User: The target is a predicted signal-transduction protein containing cAMP-binding and CBS domains, from Halobacteria.

Target sequence, possibly a single domain: MQVAQVMSSPVVTVTLDATLREAVRSMLERRVGSVVVLDTGPISIVTRSDALWGTYQDGGSLADIAVTDVMSRDLVMTTEQTSITTALDTMKQHEVKKLPVRDGMELVGIITMTDIAEHHPEVVHEVRNRISRKGDWSD

Starting minibinder: SPEEVLEPFRFLLEMFAEAKDQSPDLEELFEEVFDKHAKEVAKEKGIDLEYIRRLLEEKKEEIKRQ

Modelled complex:
């Protein structure tokens, strides 16, 4: 089974000049746990965990914290034709739970560990058992 | 039922539970988004807005006690 069959579209995005307040508002209003940061193309992802951690670290106003202050510079992506097993392995290896999906330079979707678990729990169990001890995965 | 009235707010309540008491700005943003959504739900479903507000406040207080 390929990423294209499980991924979500469209992807919620913000630009580089976005504030953390704008990013969090987008998450809340669009009911998503992350936004992809665009500069011509996708360059990072900001998750709700990143946003909450950023407010704790900075101590300032959400409107004064740039998404660039909390975003990771190492964006890990996948493709539509990648198997969901490989996508899970990539998530584990890079310690991420979400992967933007690209088609060349175009952002076409996002695949999440939650989406895979909801549709194909057998694959999640197989990857978890192969890579980590039983207690290492969050239920 | 209260559960049916609260269902449109499930994601917001989950985010609220994760982020509660982190900063005044974040709390203000939650209040803005909750109230905007409550007004939309009240209008769309023909539910009394003050009833929705009461249920949300009770649920938020329950979350804060955890």
């Amino acid at each position: 089974m390929q990423v294209a069959q499980v991924m979500s579209s469209p992807v919620v995005t913000v630009t580089l000049d976005a504030t953390l307040r704008e990013a969090v508002r987008s998450m809340l209003e669009r009911r998503v746990g992350s936004v992809v940061v665009l500069d011509t193309g996708p360059i990072s992802i900001v998750t709700r965990s990143d946003a909450l951690w950023g407010t704790y670290q900075d101590g300032g106003s959400l409107a004064d914290i740039a998404v660039t202050d909390v975003m990771s510079r190492d964006l890990v992506m996948t493709t539509e034709q990648t198997s969901i097993t490989t996508a899970l392995d990539t998530m584990k290896q890079h310690e991420v739970k979400k992967l933007p999906v690209r088609d060349g330079m175009e952002l076409v979707g996002i695949i999440t560990m939650t989406d895979i678990a909801e549709h194909h729990p057998e694959v999640v169990h197989e990857v978890r058992n192969r890579i980590s001890r039983k207690g290492d995965w969050s239920d | 039922s209260p559960e049916e009235v609260l269902e449109p707010f499930r994601f917001l309540l989950e985010m609220f539970a994760e982020a509660k008491d982190q900063s005044p700005d974040l709390e203000e943003l939650f209040e803005e988004v909750f109230d905007k959504h409550a007004k939309e739900v009240a209008k769309e479903k023909g539910i009394d807005l003050e009833y929705i507000r009461r249920l949300l406040e009770e649920k938020k207080e329950e979350i804060k006690r955890q």

Expert: All structures and binding outcomes here are computed predictions, not measurements.

User: What do F11W and E32V do to the binder?

Expert: The design ranks far worse than the start. Binder F11 packs on target R31 and V32, while E32 forms salt bridges with target R21 and R25. Valine cannot supply that charge, but with no reliable pose, neither edit can be singled out.

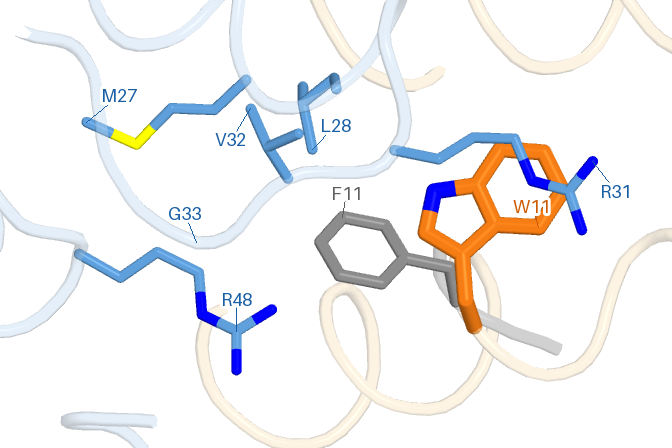
F11W near target R31 and V32, with the old side chain gray, the new one orange and target residues blue. Each close-up shows one of several predicted models, with close polar atoms joined by dashes; the text goes by what most predictions agree on, which may be fewer bonds.

User: And F30V alone?

Expert: Computed binding goes down. Both side chains touch target L28, and binder L26 gains a contact with target L52. Valine may be too small to fill the space in the binder's second helix.

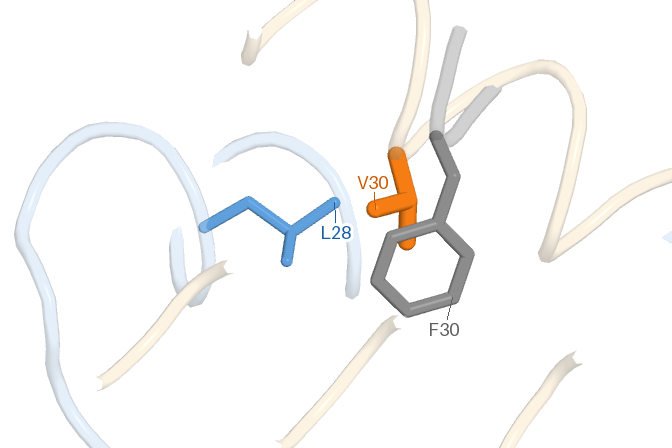
F30V beside target L28.

User: How about E32F with V33I?

Expert: This is a much poorer predicted binder. Phenylalanine removes the charge facing target R21 and R25, and isoleucine adds bulk where V33 meets target L28. The pose is uncertain, so the new contacts are unknown.

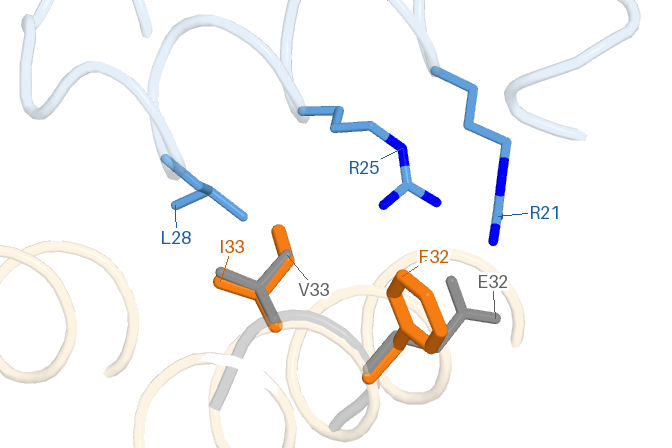
E32F and V33I laid onto the earlier pose, with target R21, R25 and L28.

User: What about D25F and F30M?

Expert: They rank worse, with no dependable pose. Binder D25 hydrogen-bonds to target S61 and the backbone of L62, which phenylalanine's side chain cannot do. Methionine's effect beside target L28 cannot be separated from that loss.

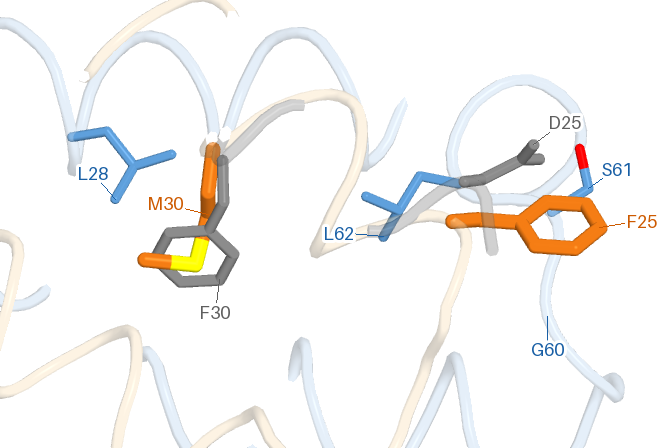
D25F and F30M with target L28, S61 and L62.

User: And D25E with L29A?

Expert: Computed binding drops sharply, and the placement is unclear. Binder L29 lies against target R21, V24, R25 and L28, so alanine probably leaves a hollow. Glutamate's extra length may also disturb D25's hydrogen bonds.

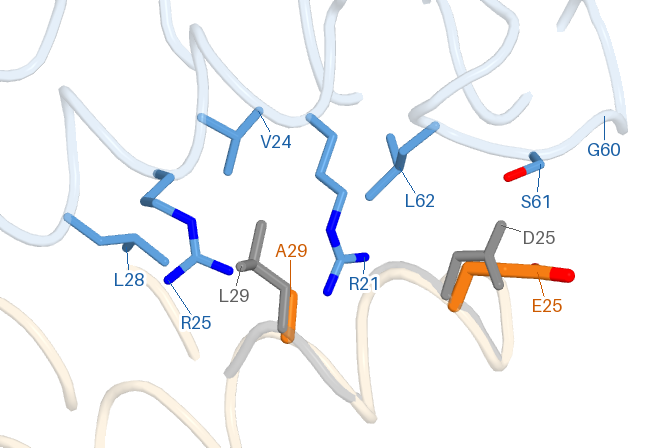
D25E and L29A laid onto the earlier pose, with target R21, V24, R25, L28, S61 and L62.

User: What happens with Q22L and F30I?

Expert: The pair is expected to enhance affinity and becomes the best design so far. Q22, in a binder loop, only grazes target L52 and Y56, whereas leucine packs on both, plausibly suiting their hydrophobic surface. I30 keeps the contact with target L28, and binder F11 and V33 gain contacts with target L28 and E29, respectively. The edits share the credit.

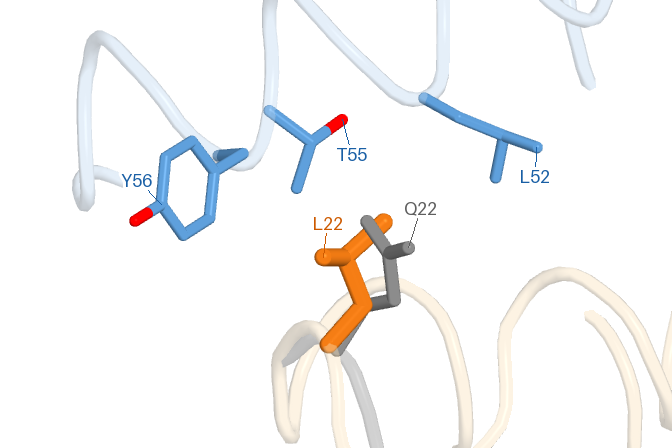
Q22L with target L52, T55 and Y56.

User: Building on that, what does E32N do?

Expert: It ranks far worse. The salt bridges to target R21 and R25 vanish, and asparagine makes no lasting contact. This lone edit suggests that the arginines need a negative charge with enough reach.

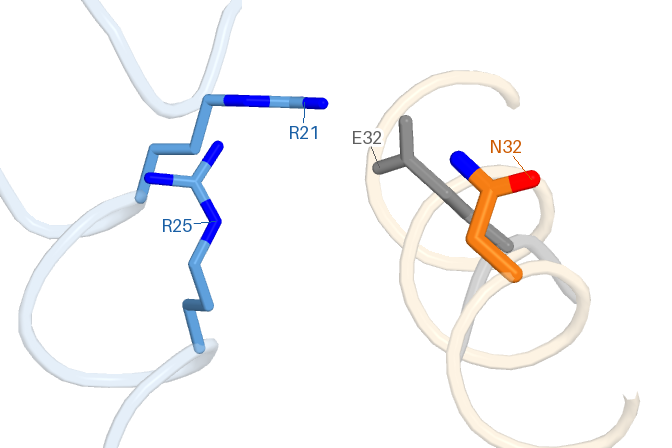
E32N with target R21 and R25.

User: And D25V with K36A?

Expert: These are expected to reduce affinity. V25 still touches target L62 but loses the hydrogen bonds, and A36 gives up the salt bridge to target E29. New contacts, including a hydrogen bond from binder S23 to target T55, apparently do not compensate.

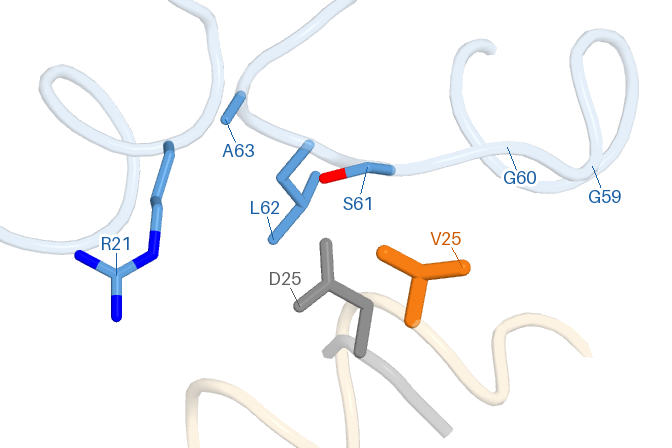
D25V with target R21, S61 and L62.

User: What about H37R?

Expert: It ranks better and is carried forward. By this stage histidine hardly reaches target R31, and arginine puts a positive charge close to it. Like charges normally repel, so the contacts do not explain the gain.

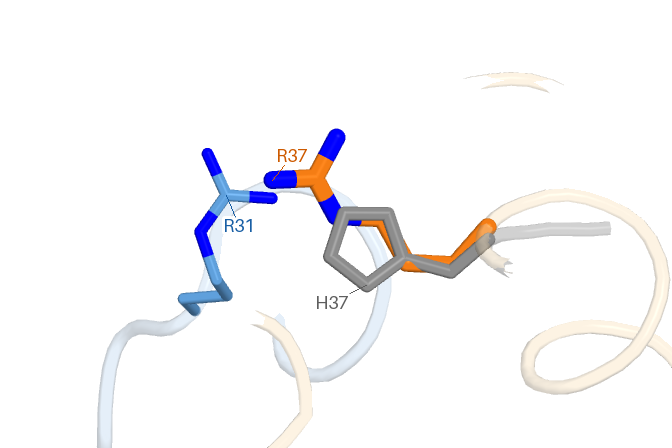
H37R beside target R31.

User: How does L12Q fare?

Expert: It is a poorer predicted binder than the best design so far. Leucine, in the binder's first helix, packs on target L28, while glutamine hydrogen-bonds to that residue's backbone. The hydrophobic contact appears to be worth more.

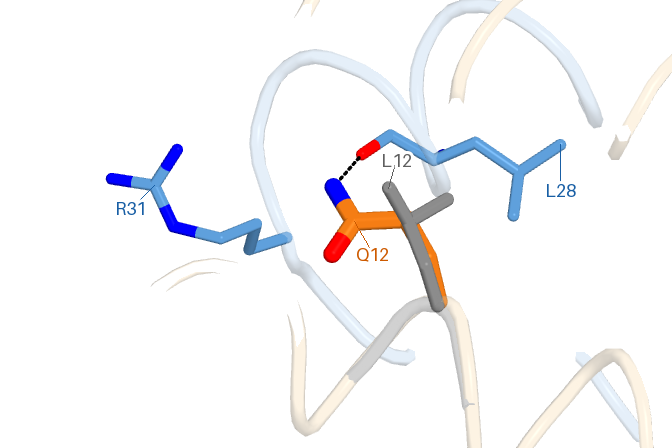
L12Q with target L28 and R31.

User: And L12F with L29A?

Expert: The design ranks far worse and has no trustworthy pose. Both binder leucines normally touch target L28. Phenylalanine may crowd it while alanine leaves a gap, but neither edit is isolated.

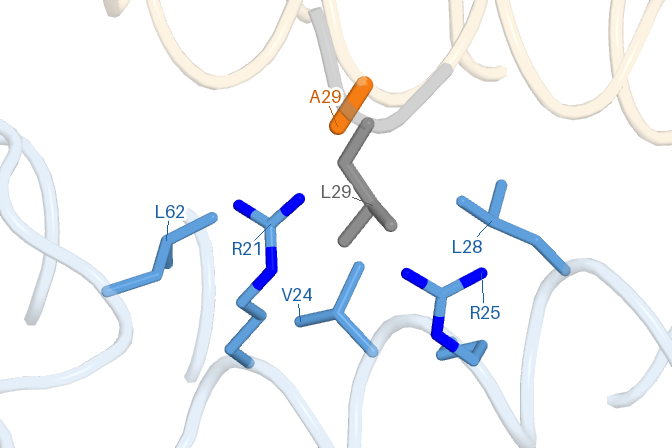
L29A laid onto the earlier pose, with target R21, V24, R25 and L28.

User: What do M15N and E18V do?

Expert: Computed binding falls. N15 keeps target L28 but loses R48. V18 touches target W137, giving up glutamate's salt bridge to R48 and its packing on L52. Binder F11, L22 and D25 also lose contacts, so the disturbance seems to spread.

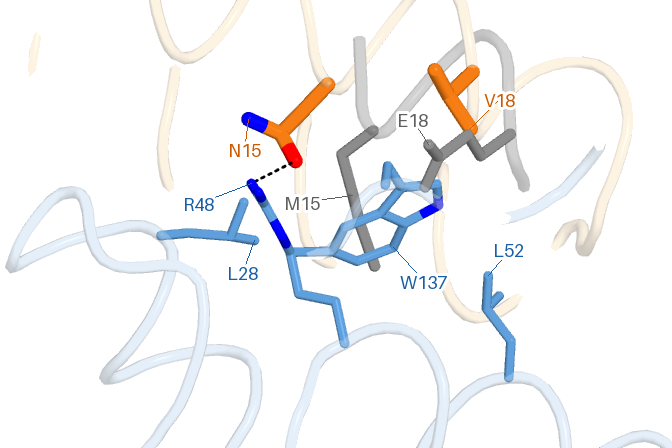
M15N and E18V with target L28, R48, L52 and W137.

User: How about F11W with E32D?

Expert: They are expected to reduce affinity greatly. W11 touches target L28 and R31 but loses V32, and binder L22 slips off target Y56. The shorter D32 pairs with target R25 but not R21, hinting that length matters alongside charge, though tryptophan may contribute.

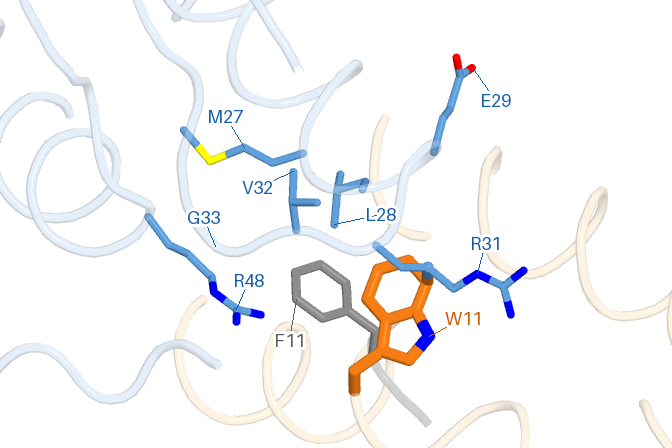
F11W with target L28, R31 and V32.

User: And L22M with L29M?

Expert: The result is a much poorer predicted binder, with an unresolved pose. Binder L22 rests on target L52, T55 and Y56, and L29 on target R21, V24, R25 and L28. Methionine is also hydrophobic, so leucine's branched shape may matter at one or both sites.

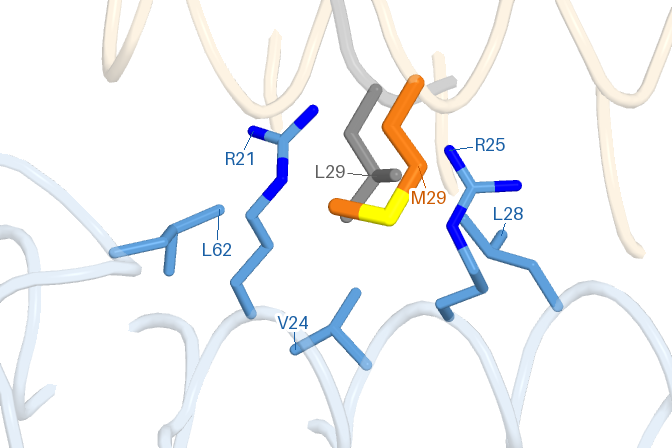
L29M with target R21, V24, R25 and L28.

User: What about M15F and E28G?

Expert: Computed binding goes up, making this the best design so far. F15 keeps methionine's contacts with target L28 and R48 and adds V24 and M27, suggesting that the ring fills this hydrophobic patch more fully. Binder position 28 has no steady target contact either way, though an indirect effect of glycine remains possible.

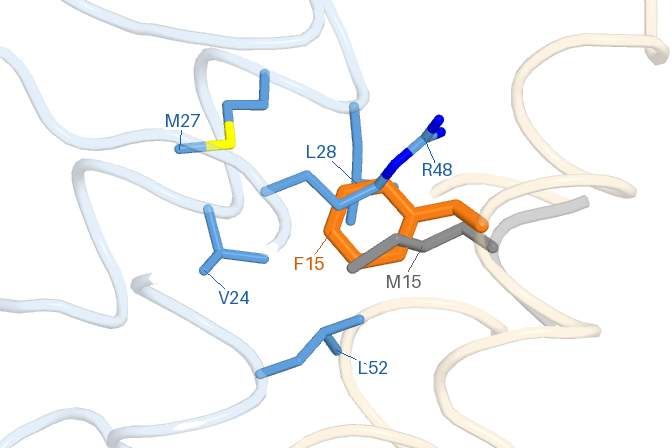
M15F with target V24, M27, L28 and R48.

User: And F11Y with E18M?

Expert: The design ranks about the same, so neither edit is kept. Y11 adds packing on target L28 and R48 and a hydrogen bond to the backbone of target V32. M18 still touches target R48 and L52 but loses the salt bridge. Gain and loss may cancel.

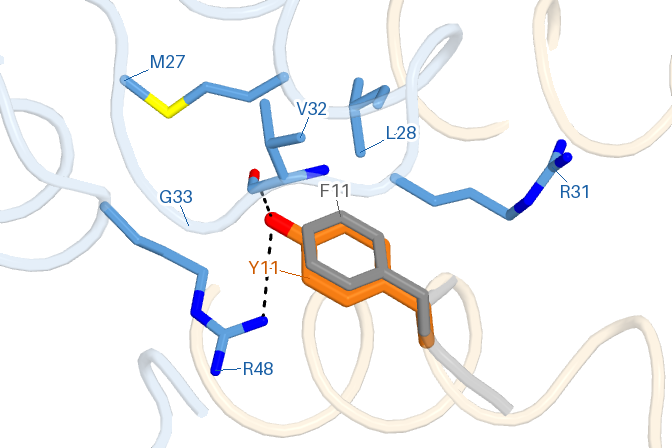
F11Y with target L28, R31, V32 and R48.

User: What does A42S do?

Expert: Computed binding is essentially unchanged, and the edit is not kept. Neither side chain holds a contact with the target, which probably explains the indifference.

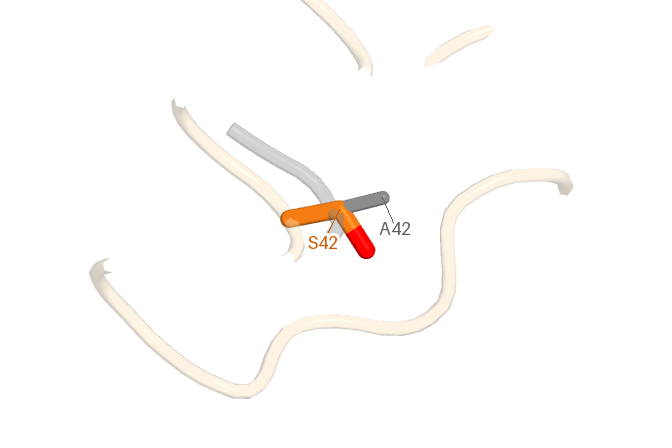
A42S, with no target residue close enough to be drawn.

User: Which design is best overall?

Expert: The one carrying M15F, Q22L, E28G, F30I and H37R. It ranks far better than the start, and its interface is predicted with confidence.

Its sequence: SPEEVLEPFRFLLEFFAEAKDLSPDLEGLIEEVFDKRAKEVAKEKGIDLEYIRRLLEEKKEEIKRQ

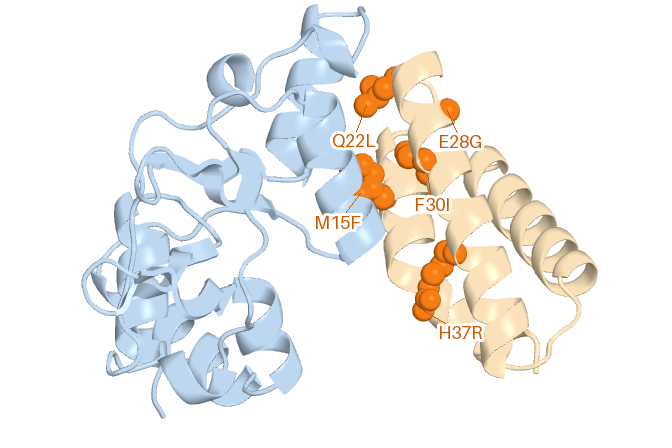
The final complex, with the target pale blue, the binder pale orange and side chains that differ from the start as orange spheres.

User: What does this target want from a binder?

Expert: The predictions favor hydrophobic packing around target L28, from binder L12, F15, L29, I30 and V33. They also favor a leucine at binder position 22 against target L52 and Y56, with L26 on target T55 and L62. Binder position 11 suits phenylalanine, or possibly tyrosine, against target R31 and V32.

Around that core, the clearest preference is for binder E32, which reaches both target R21 and R25. Binder D25 pairs with target R21 and hydrogen-bonds to S61 and L62, while binder E18 and K36 pair with target R48 and E29, although these are only changed alongside other edits. Binder R37 is favored for reasons that remain unclear.

In the binder, the predictions argue against neutralizing E32, making L12 polar or shrinking position 30 to valine. Designs that replace L29 or D25, shorten E32 to aspartate or put tryptophan at position 11 also rank worse, though always with a second edit present.